The target is an immunity protein 35 domain-containing protein from Kitasatospora, possibly just one domain of it: MLSRSEAHDRAKEFLDQHYVNDPMTIVLQPELTAEHDWAWAVRFDSQEHLDTGDIFKAPFNRLLIVPKDGSPVHLAPTGFTMDQTAHYLGTGEHPGQQTEG

The starting binder is an antibody Fv: VH: EVQLQESGPSLVKPSQTLSLTCSVTGDSISKKGWSWIRKFPGNKLEYMGYINDDGEPYYHPSLKSRISITRDTSKNQYYLQLNSVTTEDTATYYCARVEAEYWGQGTSVTVSS VL: DIVLTQSPATLSVTPGDSVSLSCRASQSVSDRLHWYQQKSHESPRLLIKYGIIQASGIPSRFSGSGSGTDFTLSINSVETEDFGMYFCQQLSRGSSTFGGGTKLEIK

Predicted complex (target, then binder):
């Protein structure tokens, strides 16, 4: 099970690779990290957005999901409401997507 | 405290160019992005575009062929030019900081022959 | 363009009522949605930024919720000063659009 510190290391690795060719300066906001049963919700932003207040300089998605079991780090799905994101973080279930047979 | 004030003509003839100035106090325009927004009769708002902290403009696609947003950092002012206006450009024009957290008072522009 | 659909178009209430105003985006805007109030002859006033964060100086009775495509502005116990127009704005990917507005009026 990943600790908070290990989750931040994994998030940094993912973000460094994901944004390697992007001019944005990506920074973690570790004070905003939240723990859930199966994952850490790690927040990040761009220094350019934080400095200027210009959201158009920020990454579109600013939330990472870091599974505690070491499964791949991924950006939070962008189509979720706040309630759906909370449900996903609480259960690991993808809200609003049902493969009802 | 950031304050924005629009200035320019209140009446423009069709086919002419609308030119407006936004004067900014309480902040340096070179540190932030700055936008133009207009409100049509009937309460419809349109984000026309903005100029970023590096001086690069970005425009709504529907206006791209006839809009220009520029700035003069020494005067702490930025500008709107809208070419080839029609009566459909009649609106209240606002300057605003890029995320629209601070707005000017607005200036009413009528396009009429 | 991302279309923002606000509902209802008009909401008639008595002071003291609690209300919710809806803004729906045609595609995800993540958390990049702001709410504004505009009273007659005034400029818009920022109420909520990034879906949920109250702007400076805004009364606590105003709150926002949602992310992605569905957003709600809630006013708990409407006061007489709250009547006017309410707009949502999205700021996705180098563009921005506004909703058509909701008029909050006294019943």
């Amino acid at each position: 099970m990943l600790s908070r510190s290990e989750a931040h290391d994994r998030a940094k690795e993912f973000l460094d690779q994901h944004y390697v060719n992007d001019p944005m300066t990506i920074v973690l906001q570790p004070e905003l990290t939240a723990e859930h049963d199966w994952a850490w919700a790690v927040r990040f932003d761009s220094q350019e957005h934080l400095d200027t207040g210009d959201i158009f300089k920020a990454p579109f998605n600013r939330l990472l999901i870091v599974p505690k079991d070491g499964s791949p780090v991924h950006l939070a799905p962008t189509g979720f409401t706040m309630d759906q994101t909370a449900h996903y973080l609480g259960t690991g279930e993808h809200p609003g997507q049902q493969t009802e047979g | 405290e950031v304050q924005l004030q629009e200035s320019g003509p209140s009446l423009v003839k069709p086919s002419q160019t609308l030119s407006l100035t936004c004067s900014v106090t309480g902040d340096s325009i070179s540190k932030k992005g700055w936008s133009w927004i207009r409100k049509f009769p009937g309460n419809k708002l349109e984000y026309m575009g903005y100029i970023n902290d590096d001086g690069e403009p970005y425009y709504h696609p529907s206006l791209k062929s006839r809009i220009s947003i520029t700035r003069d950092t020494s005067k702490n002012q930025y500008y709107l030019q809208l070419n080839s206006v029609t009566t459909e450009d009649t609106a209240t024009y606002y300057c605003a900081r890029v995320e629209a957290e601070y707005w000017g008072q607005g200036t009413s522009v009528t396009v009429s022959s | 363009d991302i279309v923002l659909t606000q509902s209802p178009a008009t909401l008639s209430v008595t002071p003291g009522d609690s209300v919710s105003l809806s803004c729906r985006a045609s595609q995800s805007v993540s958390d990049r949605l702001h709410w504004y109030q505009q009273k007659s002859h005034e400029s818009p006033r920022l109420l909520i930024k990034y879906g949920i964060i109250q702007a400076s100086g805004i009364p606590s009775r105003f709150s926002g919720s949602g992310s992605g495509t569905d957003f709600t502005l809630s006013i708990n116990s409407v006061e007489t000063e709250d009547f006017g127009m309410y707009f949502c704005q999205q700021l996705s990917r180098g563009s921005s659009t506004f909703g058509g507005g909701t008029k909050l009026e006294i019943k």

Binder residues carry H: or L: for the heavy or light chain and are numbered sequentially along each. Unprefixed residues belong to the target. Every structure and binding effect described here is computed, and none is measured.

The site offers hydrophobic I55 and F56 in a helix and F60 in a loop. Charged D54, K57 and R62 accompany them, as does a loop stretch from T78 to F80. Each variant is built from and compared with the best design so far, called the working design.

## Variant 1: H:K32 and L:S30

We substitute K to G at heavy position 32 and S to Y at light position 30. H:K32 rests against T52, while L:S30 touches F60 and hydrogen-bonds to its backbone. For this variant, predicted binding deteriorates. No reliable binding geometry emerges, and neither substitution can be blamed individually.

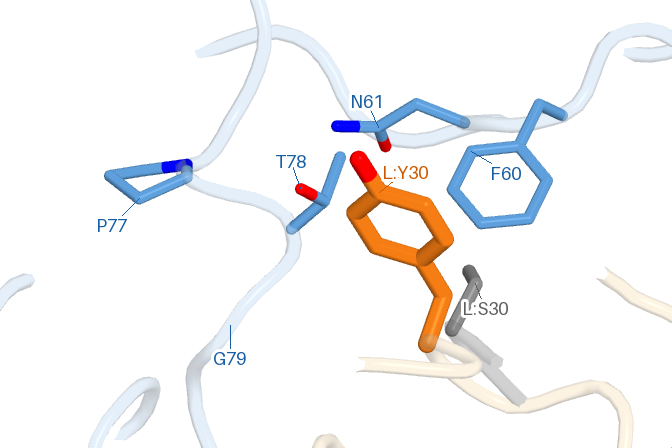
S to Y at light position 30, overlaid on the earlier pose near F60 and T78, with the old side chain gray, the new orange and target residues blue. Only one of the repeated predictions is pictured each time, with dashes for its possible hydrogen bonds; the discussion ignores those that don't recur across predictions.

## Variant 2: L:S28

Next comes S to D at light position 28, in CDR-L1, where serine hydrogen-bonds to the T78 backbone. In the prediction, this looks like an improvement, and it becomes the working design. L:D28 hydrogen-bonds to T78 and lies against both T78 and F60, a closer fit that may explain the gain. Elsewhere, H:E99 reaches G53 and L:I52 leaves M82.

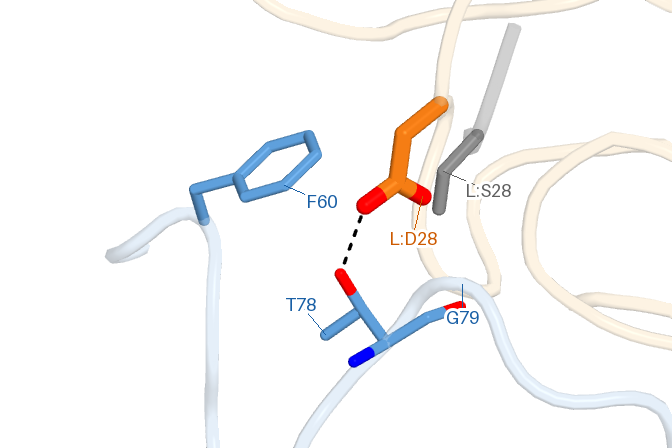
S to D at light position 28, beside F60, T78 and G79.

## Variant 3: H:Y50

Y to G at heavy position 50 replaces a CDR-H2 ring that leans on F56. The prediction classes this as strongly affinity-reducing. The complex cannot be placed with confidence, plausibly because glycine leaves F56 without an aromatic partner.

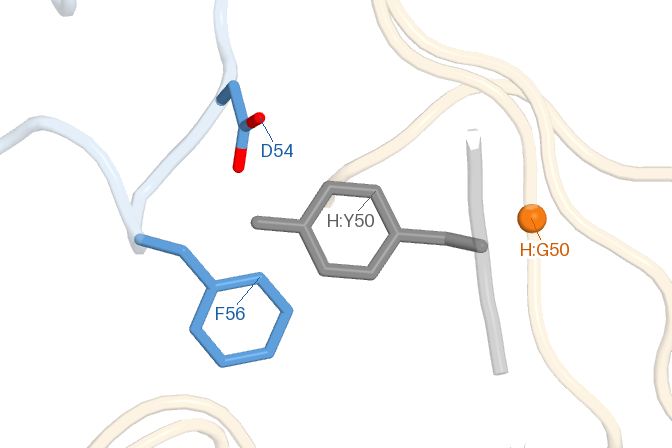
Y to G at heavy position 50, beside D54 and F56.

## Variant 4: L:D28

D to Q at light position 28 replaces the aspartate that touches F60 and hydrogen-bonds to T78. Modelled binding deteriorates versus the working design. Glutamine still touches both residues, and L:S67 gains contact with T81, but the hydrogen bond disappears. The longer side chain probably positions its polar end less well.

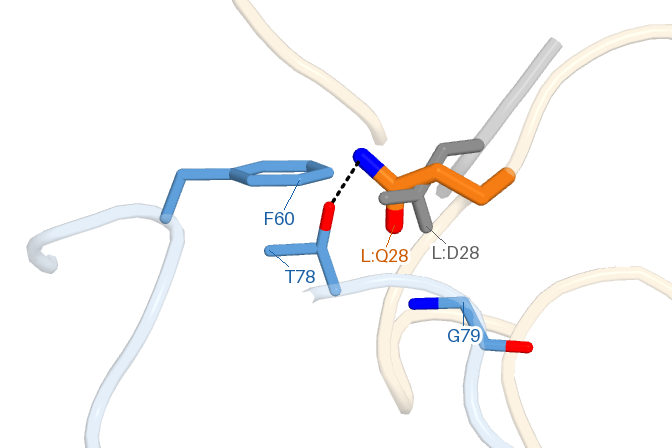
D to Q at light position 28, beside F60, T78 and G79.

## Variant 5: L:D28

D to Y at light position 28 puts an aromatic ring where aspartate meets F60 and T78. The predicted effect on binding is an impairment, so aspartate stays. No dependable pose results, and the ring may simply be too large for this spot.

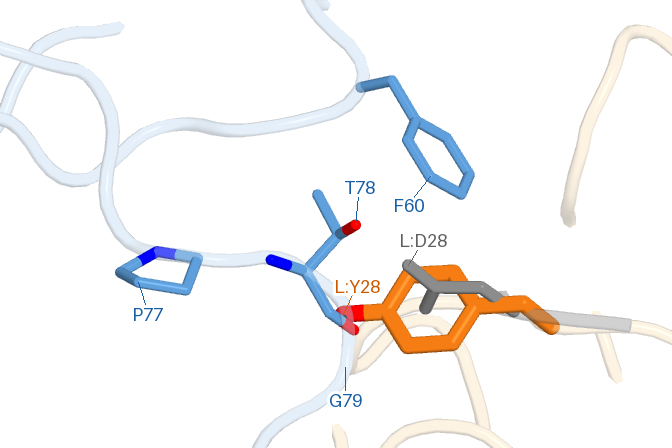
D to Y at light position 28, near F60, P77, T78 and G79.

## Variant 6: L:R32

Consider R to L at light position 32, in CDR-L1. Arginine contacts I55 and F60 and hydrogen-bonds to the backbone of A58 and P59. For this variant, predicted binding improves, and leucine is carried forward.

L:L32 keeps the I55 and F60 contacts without those hydrogen bonds. A compact nonpolar side chain may suit these neighbours because it avoids the cost of partly burying a charge. Meanwhile, framework H:Y47 gains contact with F56, H:D53 leaves T52, and H:D54 loses a salt bridge to K57.

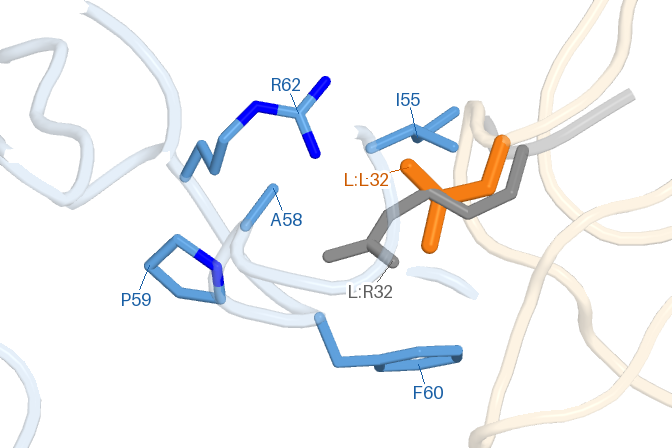
R to L at light position 32, among I55, A58, P59 and F60.

## Variant 7: L:V29

V to I at light position 29 enlarges a CDR-L1 residue that only grazes F60. In the prediction, this looks like a step backward. Isoleucine is equally peripheral, while H:D53 regains T52 and H:E99 gains a hydrogen bond to target H49. These contacts do not explain the decline.

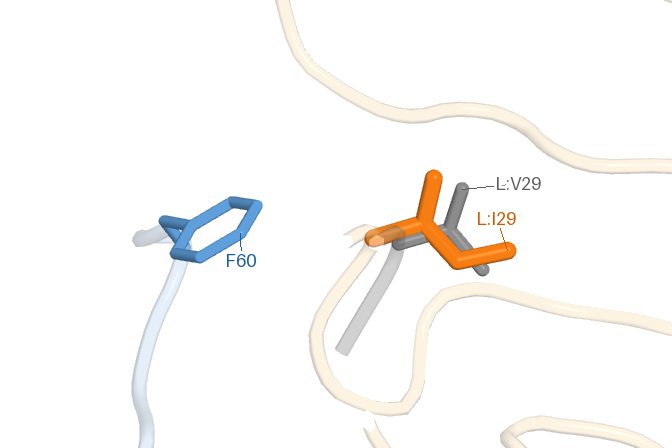
V to I at light position 29, near F60.

## Variant 8: H:D53

D to W at heavy position 53 replaces the CDR-H2 aspartate that forms a salt bridge with K57. Its predicted classification is strongly affinity-reducing. No trustworthy arrangement is found. Tryptophan cannot pair charges with lysine, and its bulk may add a separate penalty.

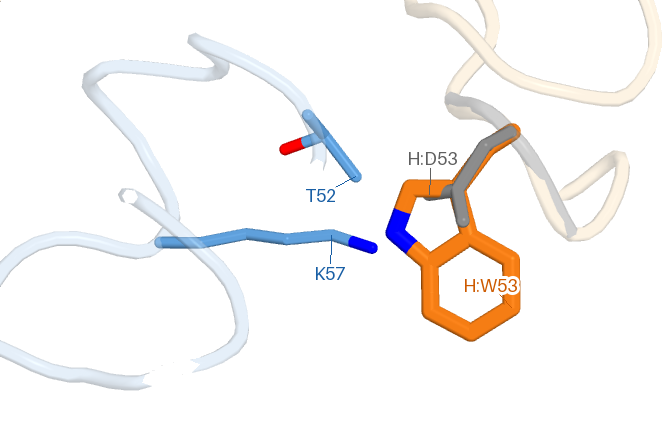
D to W at heavy position 53, overlaid on the earlier pose beside T52 and K57.

## Variant 9: H:Y50

Y to T at heavy position 50 replaces a tyrosine that now hydrogen-bonds to D54 and lies against D54 and F56. Computed binding deteriorates sharply versus the working design. The pose is unresolved. Threonine retains a hydroxyl but probably lacks the reach and broad surface of the ring.

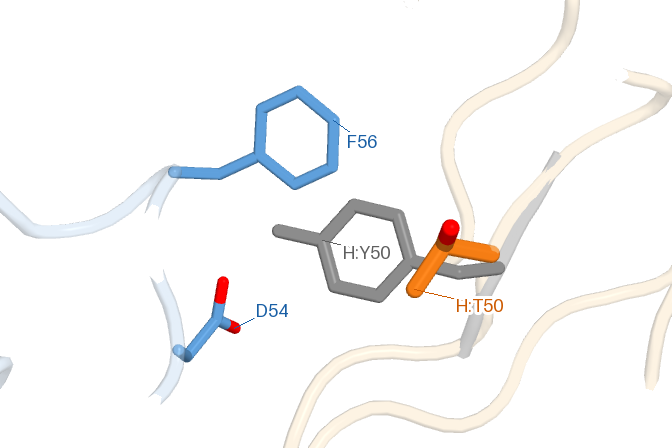
Y to T at heavy position 50, overlaid on the earlier pose beside D54 and F56.

## Variant 10: L:D28

D to S at light position 28 returns the starting residue to where aspartate engages F60 and T78. The expected effect on binding is a large impairment. Serine hydrogen-bonds to T78, including its backbone, but no longer nestles against T78 or F60. Hydrogen bonding alone therefore seems insufficient: of the residues tried, only aspartate is seen to combine it with packing.

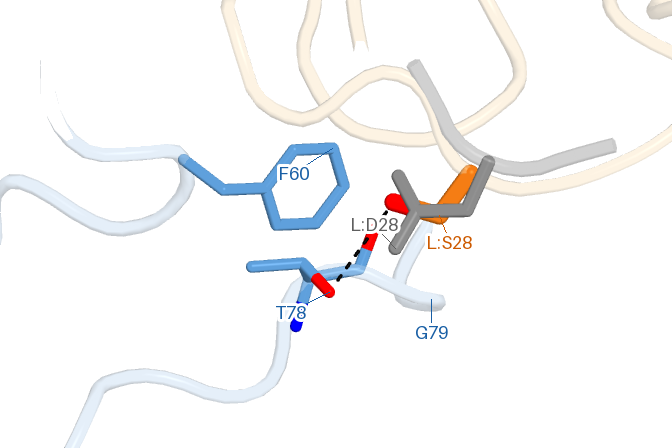
D to S at light position 28, beside F60, T78 and G79.

## Variant 11: H:Y50 and L:V29

We pair Y to R at heavy position 50 with V to W at light position 29. The tyrosine engages D54 and F56, while the valine only brushes F60. For this variant, predicted binding deteriorates greatly, with no credible pose. Both positions have already suffered from other substitutions, so either could contribute.

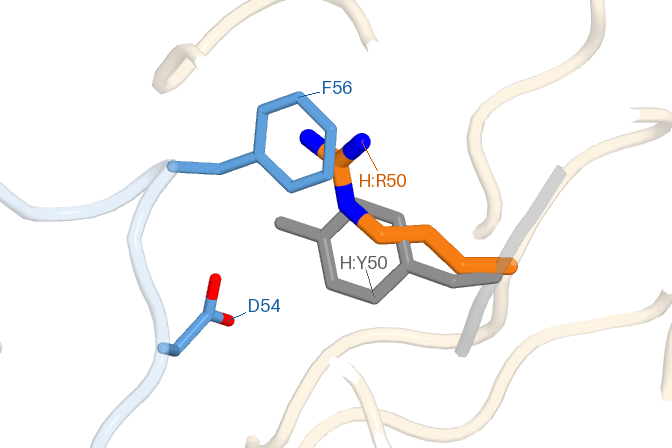
Y to R at heavy position 50, overlaid on the earlier pose beside D54 and F56.

## Variant 12: L:S30

S to D at light position 30 replaces a CDR-L1 serine that touches F60 and T78 and hydrogen-bonds to the F60 backbone. As modelled, this looks like a step backward.

Aspartate touches the same residues but bonds to the G79 backbone instead. Elsewhere, contacts form with K57, T52 and F80, while H:E99 leaves G53, L:D28 leaves F60, and L:Y50 loses its hydrogen bond to target H49. Unlike serine, a charged aspartate side chain cannot donate a hydrogen bond, which may explain the lost link to F60.

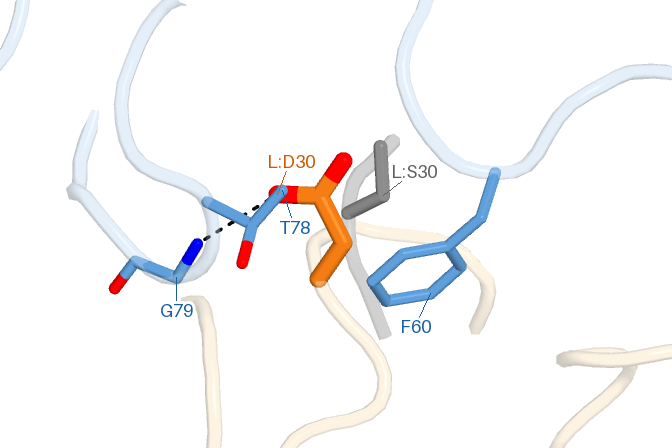
S to D at light position 30, beside F60, T78 and G79.

## Variant 13: L:L91 and L:G94

In CDR-L3, we substitute L to F at position 91 and G to M at position 94. Leucine contacts I55 and F56, while glycine scarcely reaches F56. The pair is predicted to be affinity-enhancing, and both join the working design.

L:F91 keeps leucine's partners, L:M94 settles against F56, and L:Y50 gains contact with R62. Fuller coverage of the hydrophobic patch is a likely reason, although neither substitution is tested alone.

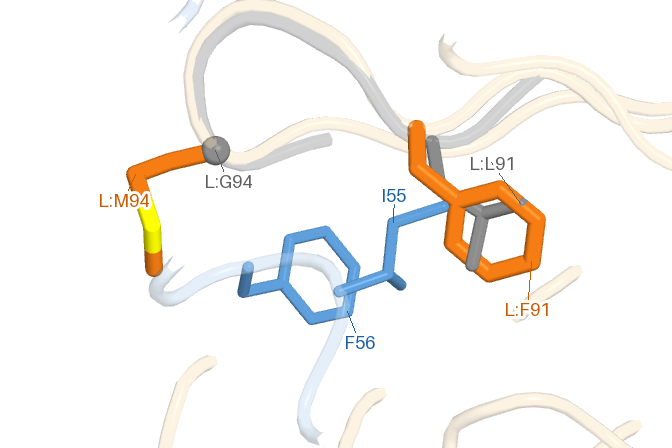
L to F at light position 91 and G to M at light position 94, beside I55 and F56.

## Variant 14: L:S30

S to D at light position 30 recurs in the updated design, where serine still touches T78 and F60 and bonds to the F60 backbone. Predicted binding deteriorates sharply versus the working design. Aspartate retains only its contact with F60. The backbone bond is lost again, now without a replacement at G79, which may account for the larger penalty.

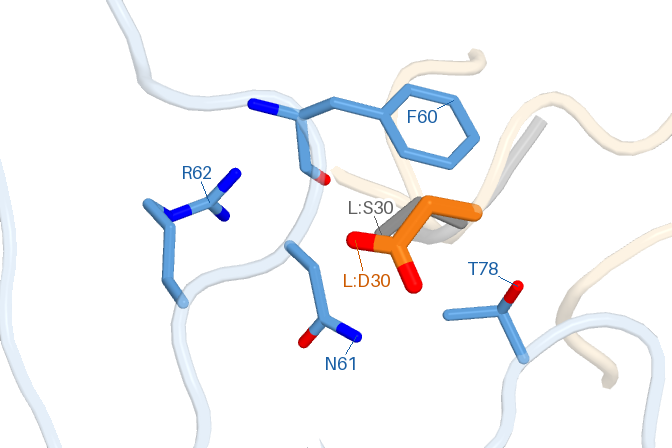
S to D at light position 30, near F60, N61, R62 and T78.

## Variant 15: L:F91

F to D at light position 91 exchanges the ring lying against I55 and F56 for a carboxylate. The computed effect on binding is a severe impairment, so phenylalanine stays. No convincing pose emerges. A short, charged side chain presumably gives up hydrophobic contact and is costly to bury here.

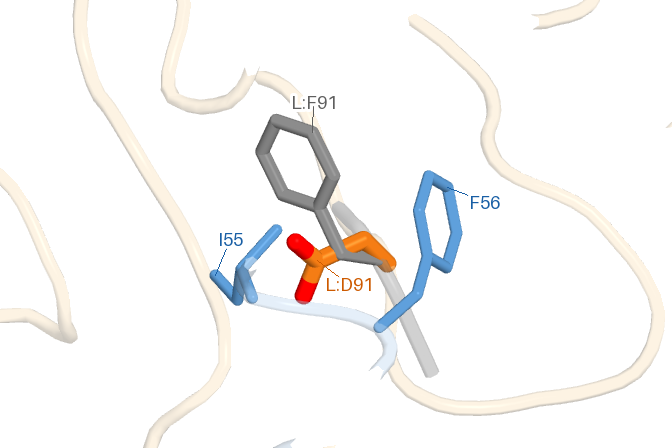
F to D at light position 91, overlaid on the earlier pose beside I55 and F56.

## What this target wants

The best design overall is variant 13: VH: EVQLQESGPSLVKPSQTLSLTCSVTGDSISKKGWSWIRKFPGNKLEYMGYINDDGEPYYHPSLKSRISITRDTSKNQYYLQLNSVTTEDTATYYCARVEAEYWGQGTSVTVSS VL: DIVLTQSPATLSVTPGDSVSLSCRASQDVSDLLHWYQQKSHESPRLLIKYGIIQASGIPSRFSGSGSGTDFTLSINSVETEDFGMYFCQQFSRMSSTFGGGTKLEIK

It carries L:D28, L:L32, L:F91 and L:M94. It is predicted to bind far better than the start, with moderate confidence in the modelled interface.

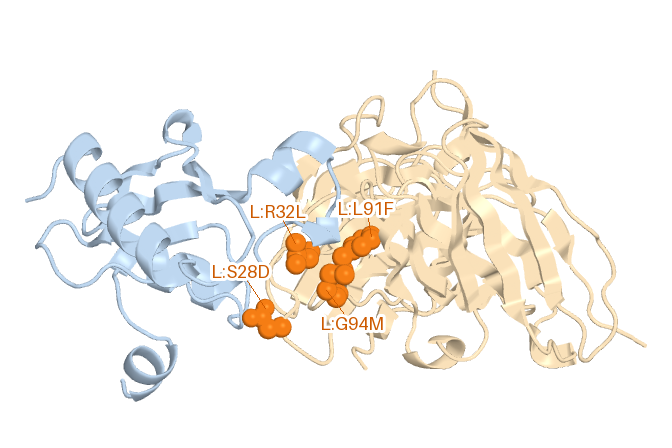
The final complex, with the target pale blue, the binder pale orange and side chains that differ from the start as orange spheres.

The predictions favor nonpolar coverage of I55, F56 and F60. L:L32 spans I55 and F60, while L:F91 and L:M94, supported only as a pair, join H:Y47, H:Y50 and H:V98 around F56. Tyrosine is favored at heavy position 50, where it also hydrogen-bonds to D54.

Around this patch, they favor short polar side chains with specific partners: L:D28 at T78, L:S30 at the F60 backbone, and H:D53 at K57. L:D31 also pairs with R62, though it is never varied.

They argue against removing the H:Y50 ring, trading the H:D53 charge for bulk, enlarging light positions 28 or 29, returning to serine at light position 28, and placing aspartate at light positions 30 or 91.